Client: What are we starting from?

Consultant: An antibody Fv against a U-box domain-containing protein from Streblomastix strix. All structures and binding outcomes here are computed predictions, never assay measurements.

Client: These are the sequences, numbered sequentially along each chain rather than by an antibody scheme.

Target: MNEGFICPITQEIMVDPVIAEDGISYEREAIVDWLKVNKTSPITRQRMSGRLQPDLELKKKIEYKN

Starting design: VH: QVQLQESGPGLVKPSETLSLTCTVSGGSVSSENVEWGWIRQPPGKGLEWIGSIFDSGFTFYNPSLKSRVTISVDTSKNQFSLKMNSMTAADTAVYYCAREDDDDDGDYYSDHPHSALYWGQGTLVTVSS VL: QSALTQPPSVSGAPGQRVAISCTGSSAIINDISGVHWYQQLPRTAPKLLIYGNSNRPSGVPDRFSGSQSGTSASLVITGLQPEDEADYFCQSLLIHRMMLVFGTGTKVTVL

Co-folded model of the target and the binder:
Amino acid sequence: MNEGFICPITQEIMVDPVIAEDGISYEREAIVDWLKVNKTSPITRQRMSGRLQPDLELKKKIEYKN
Amino acid sequence: QVQLQESGPGLVKPSETLSLTCTVSGGSVSSENVEWGWIRQPPGKGLEWIGSIFDSGFTFYNPSLKSRVTISVDTSKNQFSLKMNSMTAADTAVYYCAREDDDDDGDYYSDHPHSALYWGQGTLVTVSS
Amino acid sequence: QSALTQPPSVSGAPGQRVAISCTGSSAIINDISGVHWYQQLPRTAPKLLIYGNSNRPSGVPDRFSGSQSGTSASLVITGLQPEDEADYFCQSLLIHRMMLVFGTGTKVTVL
């Protein structure tokens, strides 16, 4: 339903969302695996580091809406 | 300079599997930071994305087709392929392979996400008994 | 299904200006996703005309221009030529599904 709850890589609702340097939230394990073999954003194709921040606000929204 | 050419059967019987191949020339199917895609267009209708495969091997599929679609790469033949199971008359369409332009001279500052497509010539696939 | 809506047709006389709109949700047209445009001549494959909202590939005349604002994008053709008679499609990316989404298509008729 809410597209913001869906990880762009897994195409499933996120359980442990993290914000990457492109400002987009991904499932932690998925973006980590992506960045092992790609040094760019899946979306913008711009280079980015492996720095990730927990998206706690999104995680709460996902858990509340189910 | 990269050129794409679809090949495969023009006629498929209902319930059978479509198998299409796209031959890449003037470039490599393994080019870094490139997606290879399949799109279809029913006669007289709009365009529908089927799926894509990244140079890294990650695949993404249209959710409505995902259960019956597989896209793969054969680096030794410089090709990528589409298999689509359980074909029906509704799957009759022109099928295009495409290269997603990576125009990524590496600069985030000036670029939007590049998902723009450079298309093959297309091949008509008819599903009929 | 198409989440990108275009007018079914537009027309103009040679030399005139036509504009084609492409509208969608903020999940598809936004500050992150670029809108691309394709020209499809009769019985041919689509050809990239504009990428990333406003960029022209080499070989595309400067009478074709694109723009994006909010959840809307526009393709403008100035100095309309007979060879511009074709179908035009916008395309963007639904980020959360990595799904390419095409517009409904617009037939341009040159009178």
């Amino acid at each position: 339903m809410n597209e913001g709850f869906i990880c762009p890589i897994t195409q499933e609702i996120m359980v442990d969302p993290v914000i990457a340097e492109d400002g987009i939230s991904y499932e932690r394990e998925a973006i980590v695996d992506w960045l092992k073999v790609n040094k760019t954003s899946p979306i913008t194709r711009q280079r980015m580091s492996g720095r990730l921040q927990p998206d706690l606000e999104l995680k709460k929204k996902i858990e509340y809406k189910n | 300079q990269v050129q794409l050419q679809e090949s495969g059967p023009g006629l498929v019987k209902p319930s059978e599997t479509l198998s299409l191949t796209c031959t890449v020339s003037g470039g490599s199917v393994s080019s870094e930071n490139v997606e290879w895609g399949w799109i279809r267009q029913p006669p007289g209708k709009g365009l529908e994305w089927i799926g894509s495969i990244f140079d890294s091997g990650f695949t993404f599929y249209n959710p409505s087709l995902k259960s019956r679609v597989t896209i793969s790469v054969d680096t030794s033949k410089n090709q990528f392929s589409l298999k689509m199971n359980s074909m029906t008359a509704a799957d009759t369409a022109v099928y295009y392979c495409a290269r997603e332009d990576d125009d990524d001279d590496g600069d985030y500052y000036s670029d939007h996400p590049h998902s723009a497509l450079y298309w093959g010539q297309g091949t008509l696939v008819t599903v009929s008994s | 299904q198409s989440a990108l809506t275009q007018p079914p047709s537009v027309s103009g006389a040679p030399g005139q200006r036509v504009a084609i709109s492409c509208t969608g949700s903020s999940a598809i047209i936004n500050d992150i996703s670029g809108v691309h445009w394709y020209q499809q001549l009769p019985r041919t494959a689509p050809k990239l005309l504009i990428y990333g909202n406003s960029n022209r590939p080499s070989g595309v005349p400067d009478r074709f221009s694109g723009s994006q604002s909010g959840t809307s994008a526009s393709l403008v053709i100035t100095g309309l030529q007979p060879e511009d008679e074709a179908d035009y499609f916008c395309q963007s990316l639904l980020i959360h599904r990595m799904m390419l989404v095409f517009g409904t298509g617009t037939k341009v008729t040159v009178l």

How does it sit?

Consultant: Heavy-chain Phe54, Phe58 and Phe60 gather around target Trp34, the latter two also covering Ile9. Target Arg45 forms salt bridges with heavy-chain Glu35 and Glu100. Light-chain Leu93, Ile95 and Met98 meet target Ile43, while light-chain His96 and Arg97 reach target Glu3 and Ile6.

Client: Do heavy-chain asparagine 33 to tyrosine and phenylalanine 54 to tryptophan improve binding?

Consultant: No, predicted binding is worse. Asn33 only grazes target Thr40 and Arg45, while Phe54 lies against Trp34 and Arg45. The mutant has no reliable pose, perhaps because larger rings crowd this area.

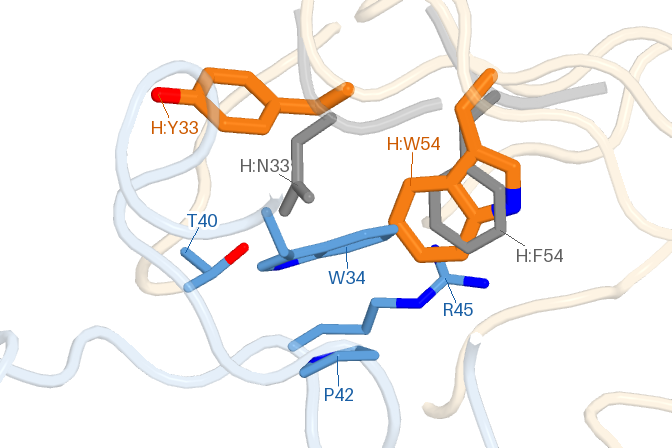
Heavy-chain phenylalanine 54 to tryptophan and asparagine 33 to tyrosine near target Trp34 and Arg45, with old side chains gray, new ones orange and target residues blue. The close-ups each come from a single predicted structure, whose polar contacts are dashed; some don't hold up in repeat predictions, and the text doesn't count them.

Client: Should I expect a boost from heavy-chain aspartate 102 to glycine with light-chain serine 33 to valine and methionine 98 to asparagine?

Consultant: Yes, a large boost is likely, and this becomes the running best. Val33 gains a contact with target Ile43, plausibly extending the hydrophobic cover. Asn98 keeps Ile43 but gives up target Pro8 and Pro42, and position 102 has no steady contact either way. Heavy-chain Phe58 gains target Val37, while light-chain His96 loses a hydrogen bond to target Ile6. No substitution can be credited alone.

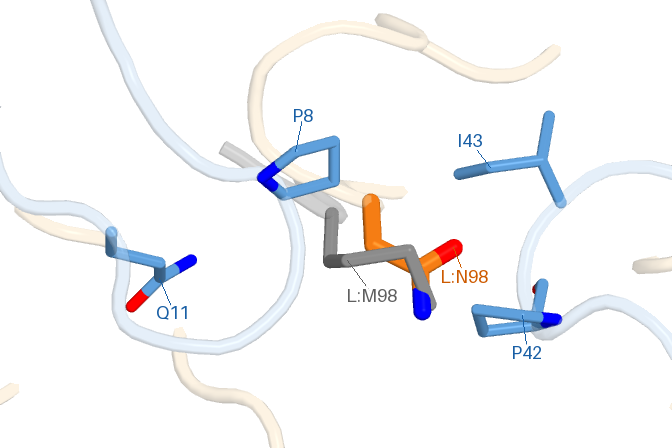
Light-chain methionine 98 to asparagine near target Pro8, Pro42 and Ile43.

Client: Do heavy-chain phenylalanine 54 to serine and phenylalanine 58 to isoleucine strengthen binding?

Consultant: No, predicted binding gets much weaker. The rings together cover target Ile9, Trp34, Val37 and Arg45. Smaller side chains probably leave that surface exposed, though the mutant's placement is uncertain.

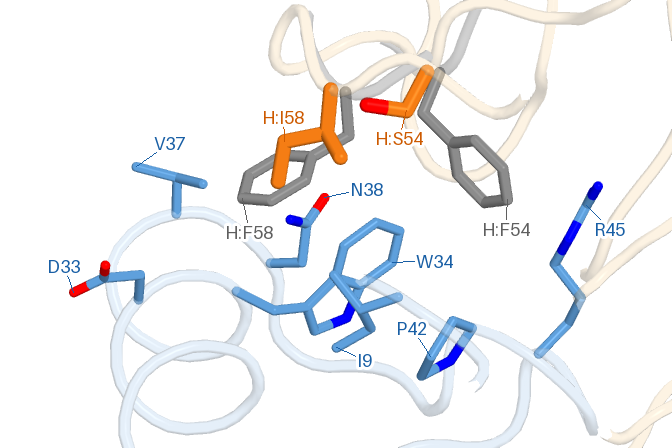
Heavy-chain phenylalanine 58 to isoleucine and phenylalanine 54 to serine near target Ile9, Trp34 and Arg45.

Client: Do heavy-chain aspartate 107 to tyrosine and light-chain arginine 97 to tyrosine improve binding?

Consultant: No, the prediction is worse. Tyr97 keeps the contact with target Ile6 and the backbone hydrogen bond to Gln11, but only rests against Glu3, where arginine makes a salt bridge. Losing that charge pair may outweigh new hydrogen bonds nearby. Position 107 makes no lasting contact in either form.

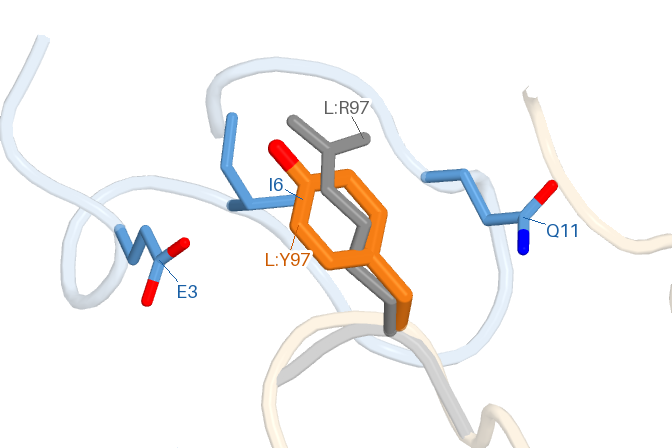
Light-chain arginine 97 to tyrosine near target Glu3, Ile6 and Gln11.

Client: Should I expect a boost from heavy-chain tyrosine 108 to tryptophan and light-chain valine 33 to threonine?

Consultant: No, expect a decline. Tyr108 lies along target Lys39, Thr40 and Arg47, bonding backbone to backbone with Arg47, and tryptophan holds none of this. Thr33 still meets target Ile43, so position 108 is the likelier cause.

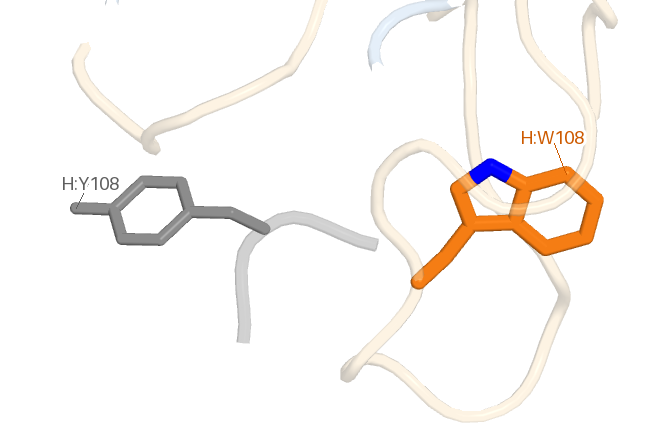
Heavy-chain tyrosine 108 to tryptophan, with the old binder laid onto the new pose and no target residue close enough to draw.

Client: Do heavy-chain phenylalanine 60 to leucine and tyrosine 109 to glutamine strengthen binding?

Consultant: No, modelled binding weakens. Leu60 keeps target Ile9 but trades Trp34 for Gln11. Gln109 merely brushes target Arg45 and Gln46, whereas tyrosine sits against Gln46. Either lost ring could matter.

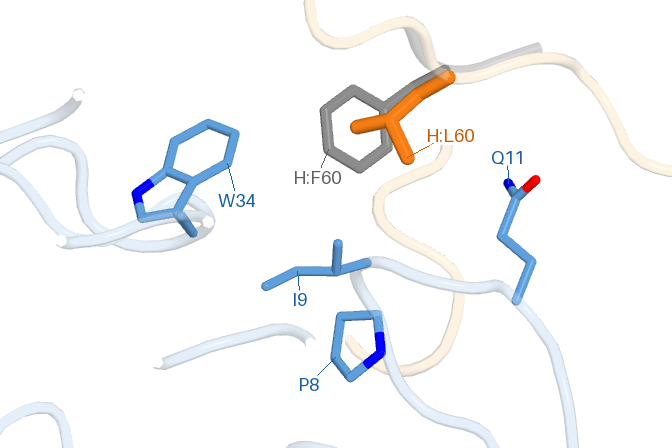
Heavy-chain phenylalanine 60 to leucine near target Ile9, Gln11 and Trp34.

Client: Do heavy-chain proline 113 to alanine and light-chain histidine 96 to tyrosine improve binding?

Consultant: No, predicted binding is far worse. Ala113 loses proline's contact with target Arg45, and heavy-chain Asn33 loses its backbone hydrogen bond to that arginine. Tyr96 touches target Glu3 and Gly4 just as histidine does. A looser hold on Arg45 may contribute.

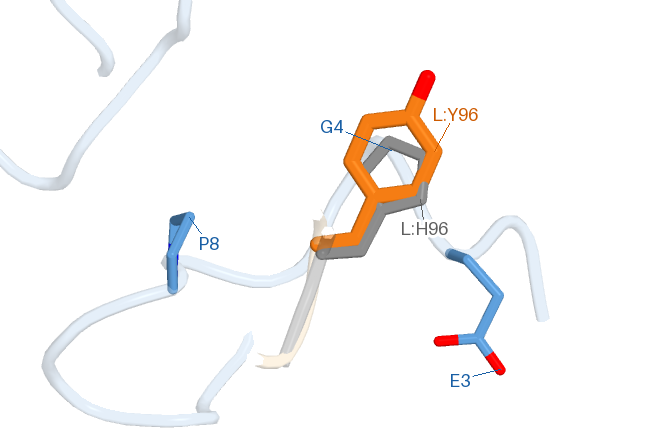
Light-chain histidine 96 to tyrosine near target Glu3, Gly4 and Pro8.

Client: Should I expect a boost from heavy-chain phenylalanine 54 to methionine and phenylalanine 58 to tryptophan, plus light-chain isoleucine 95 to proline?

Consultant: No, expect a steep decline. These substitutions reshape the cover over target Trp34 and replace a contact with Ile43, and no dependable pose emerges. All remain hydrophobic, suggesting that shape matters too.

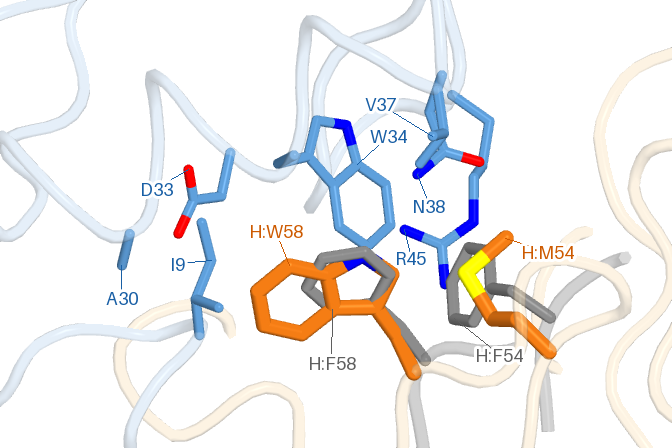
Heavy-chain phenylalanine 58 to tryptophan and phenylalanine 54 to methionine near target Ile9, Trp34 and Val37.

Client: Do heavy-chain phenylalanine 60 to tyrosine and serine 110 to asparagine strengthen binding?

Consultant: No, computed binding gets much weaker, and the pose is unresolved. Phe60 sits against target Ile9 and Trp34, where a hydroxyl might be buried without a partner. Ser110 bonds through its backbone to target Gln46, which asparagine could disturb.

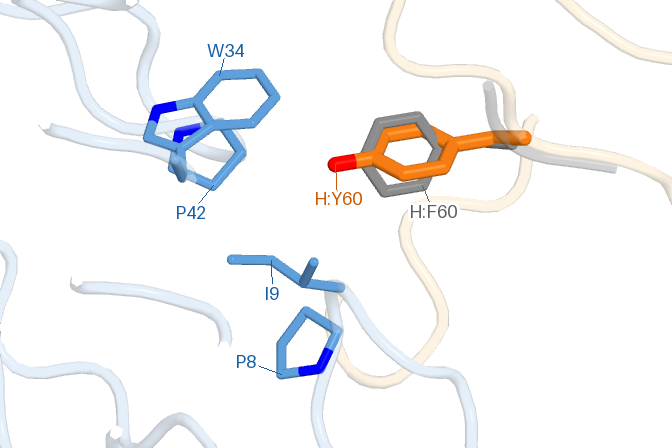
Heavy-chain phenylalanine 60 to tyrosine near target Pro8, Ile9 and Trp34.

Client: Do heavy-chain glutamate 35 to arginine and tyrosine 109 to tryptophan, with light-chain isoleucine 95 to lysine, improve binding?

Consultant: No, the prediction is far worse, with no trustworthy placement. Arg35 puts a positive charge where glutamate pairs with target Arg45, so repulsion is plausible. Lys95 also brings charge to hydrophobic target Ile43, and Trp109 enlarges the ring that meets target Gln46.

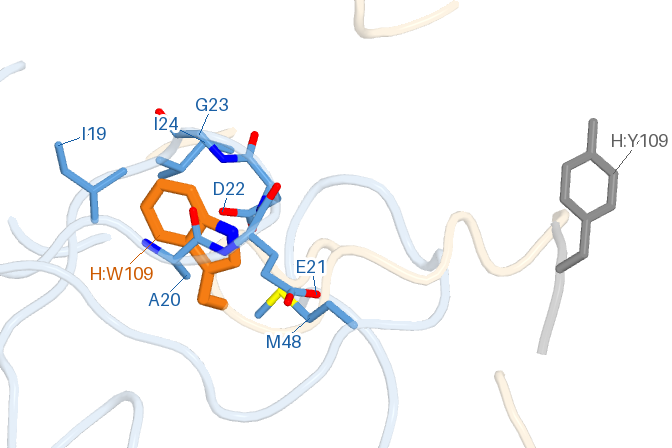
Heavy-chain tyrosine 109 to tryptophan, with the mutant laid onto the earlier pose, near target Glu21, Asp22 and Ile24.

Client: Should I expect a boost from heavy-chain aspartate 55 to proline and light-chain leucine 93 to tyrosine?

Consultant: No, expect a large drop. Asp55 hardly reaches target Asn38, but proline could distort the loop carrying Phe54 and Phe58. Tyrosine may be too bulky where Leu93 meets target Ile43. Without a reliable pose, both remain guesses.

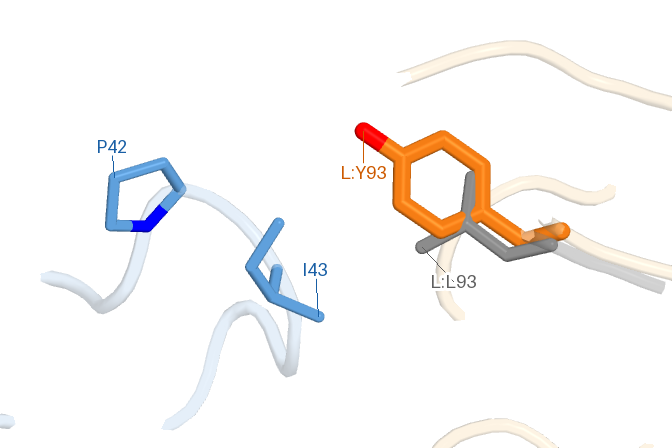
Light-chain leucine 93 to tyrosine near target Pro42 and Ile43.

Client: Do heavy-chain glutamate 35 to arginine and serine 56 to aspartate strengthen binding?

Consultant: No, predicted binding gets much weaker, again without a settled pose. The salt bridge to target Arg45 is once more exchanged for like charges. Ser56 touches target Val37 and hydrogen-bonds to Asn38, a spot that may not suit a carboxylate.

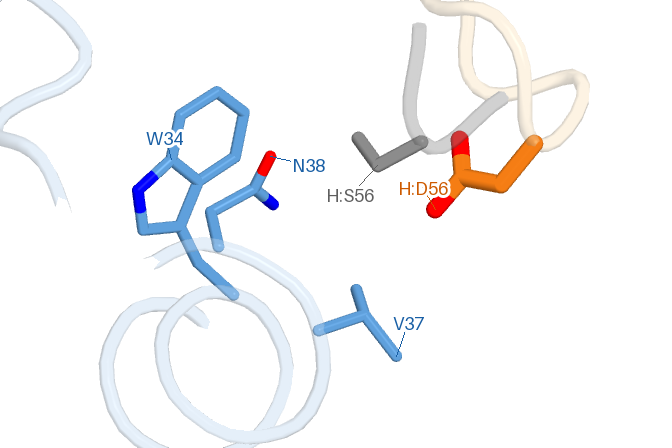
Heavy-chain serine 56 to aspartate, with the mutant laid onto the earlier pose, near target Trp34, Val37 and Asn38.

Client: Do heavy-chain phenylalanine 60 to valine and light-chain asparagine 98 to tryptophan improve binding?

Consultant: No, modelled binding is far worse. Val60 loses both target Ile9 and Trp34, presumably being too short, and heavy-chain Phe58 loses target Val37. Trp98 trades target Ile43 for a hydrogen bond to the Pro42 backbone. A new salt bridge from heavy-chain Asp55 to target Arg45 apparently cannot compensate.

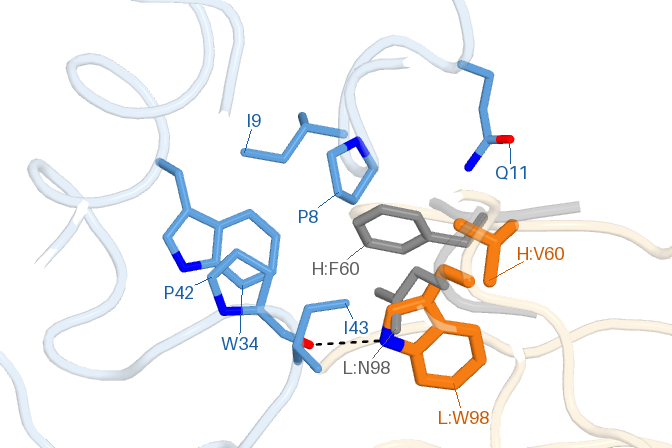
Light-chain asparagine 98 to tryptophan and heavy-chain phenylalanine 60 to valine near target Ile9, Trp34 and Pro42.

Client: Should I expect a boost from heavy-chain asparagine 33 to glycine with light-chain leucine 93 to isoleucine and histidine 96 to phenylalanine?

Consultant: No, expect a sharp decline. Gly33 loses the backbone hydrogen bond to target Arg45. Ile93 keeps target Ile43, while Phe96 keeps Glu3 but loses Gly4. Contacts with target Ile6 and Ile9 also go as others with Ile24 appear, suggesting a shifted fit.

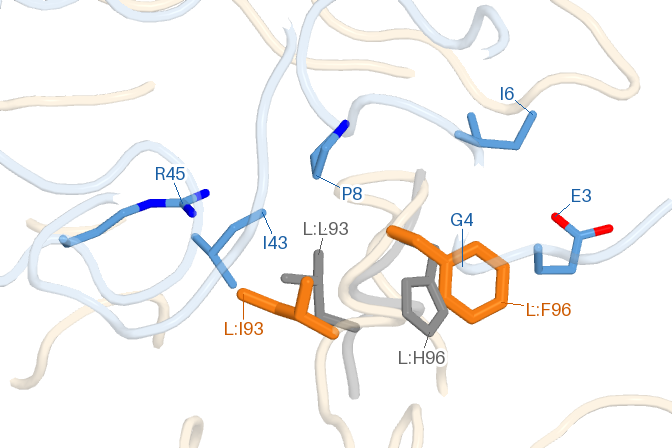
Light-chain histidine 96 to phenylalanine and leucine 93 to isoleucine near target Glu3, Gly4 and Ile43.

Client: Do heavy-chain phenylalanine 54 to tyrosine and leucine 117 to aspartate strengthen binding?

Consultant: Yes, predicted binding strengthens, making this the running best. Tyr54 preserves the ring against target Trp34 and Arg45 and adds a hydrogen bond to the Pro42 backbone. Position 117 has no steady target contact before or after. The hydroxyl is the likelier explanation, though it is not tested alone.

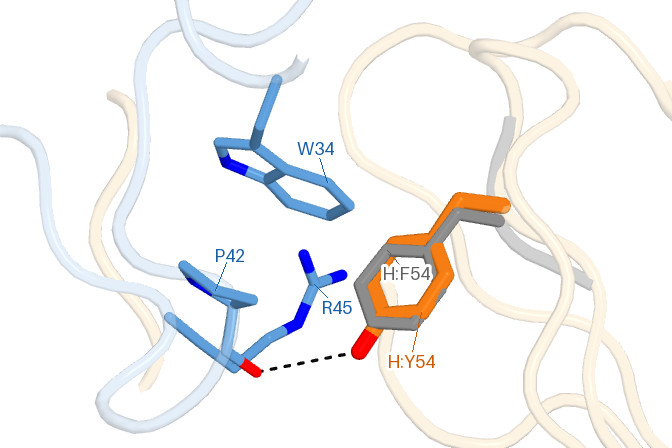
Heavy-chain phenylalanine 54 to tyrosine near target Trp34, Pro42 and Arg45.

Client: Do heavy-chain serine 31 to glutamate and tyrosine 109 to proline improve binding?

Consultant: No, the prediction is worse. Pro109 still meets target Gln46, and position 31 stays off the target, so local contacts explain little. Elsewhere, hydrogen bonds disappear from heavy-chain Asn33 to target Thr40 and Arg45, and from heavy-chain Lys66 to target Gln11.

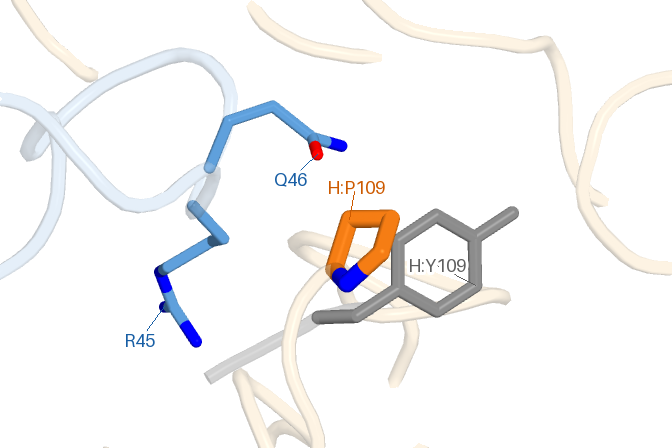
Heavy-chain tyrosine 109 to proline near target Arg45 and Gln46.

Client: Should I expect a boost from heavy-chain glycine 106 to serine, tyrosine 108 to glutamate and proline 113 to alanine?

Consultant: No, expect a decline. Glu108 only skims target Gln46, giving up tyrosine's hold on Lys39, Thr40 and Arg47. Heavy-chain Asn33 and Ser110 also lose hydrogen bonds. Ala113 keeps target Arg45 this time, and position 106 makes no steady contact, which points toward the missing tyrosine.

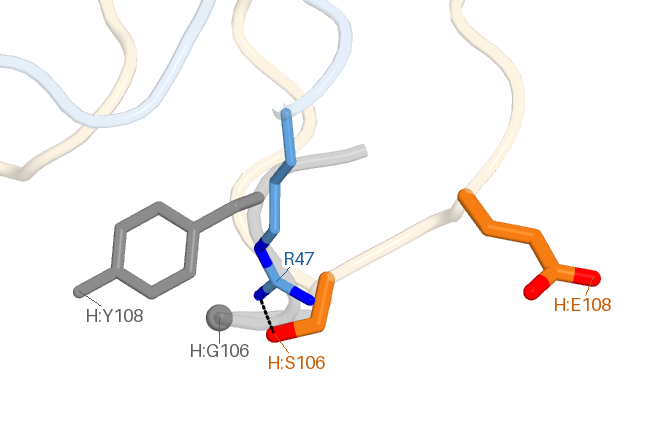
Heavy-chain tyrosine 108 to glutamate and glycine 106 to serine, with the old binder laid onto the new pose, near target Arg47.

Client: Which design is best overall?

Consultant: The one carrying heavy-chain Tyr54, Gly102 and Asp117 with light-chain Val33 and Asn98. Its predicted binding is far better than the starting design's, and its interface is confidently modelled.

Final design: VH: QVQLQESGPGLVKPSETLSLTCTVSGGSVSSENVEWGWIRQPPGKGLEWIGSIYDSGFTFYNPSLKSRVTISVDTSKNQFSLKMNSMTAADTAVYYCAREDGDDDGDYYSDHPHSADYWGQGTLVTVSS VL: QSALTQPPSVSGAPGQRVAISCTGSSAIINDIVGVHWYQQLPRTAPKLLIYGNSNRPSGVPDRFSGSQSGTSASLVITGLQPEDEADYFCQSLLIHRNMLVFGTGTKVTVL

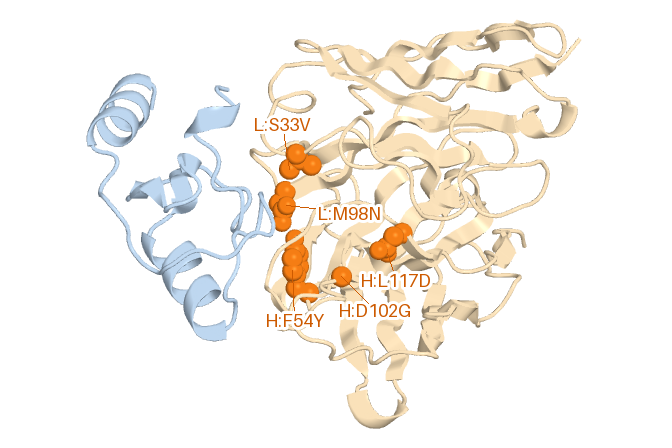
The whole final complex, with the target pale blue, the binder pale orange and side chains differing from the start as orange spheres.

Client: So what does this target want from a binder?

Consultant: The predictions favor aromatic cover over target Ile9, Trp34 and Val37, supplied by heavy-chain Phe58, Phe60 and Tyr54, whose hydroxyl finds a backbone partner. Target Arg45 suits acidic partners, here heavy-chain Glu35 and Asp101, with hydrogen bonds from heavy-chain Asn33. Heavy-chain Tyr108 fits along target Lys39, Thr40 and Arg47. On the light chain, they favor aliphatic Val33, Leu93 and Ile95 around target Ile43, and positive Arg97 opposite target Glu3.

They disfavor positive charge facing Arg45, removing or enlarging the rings over Trp34, and replacing Tyr108. Every mutant combines substitutions, so these single-position preferences remain inferences.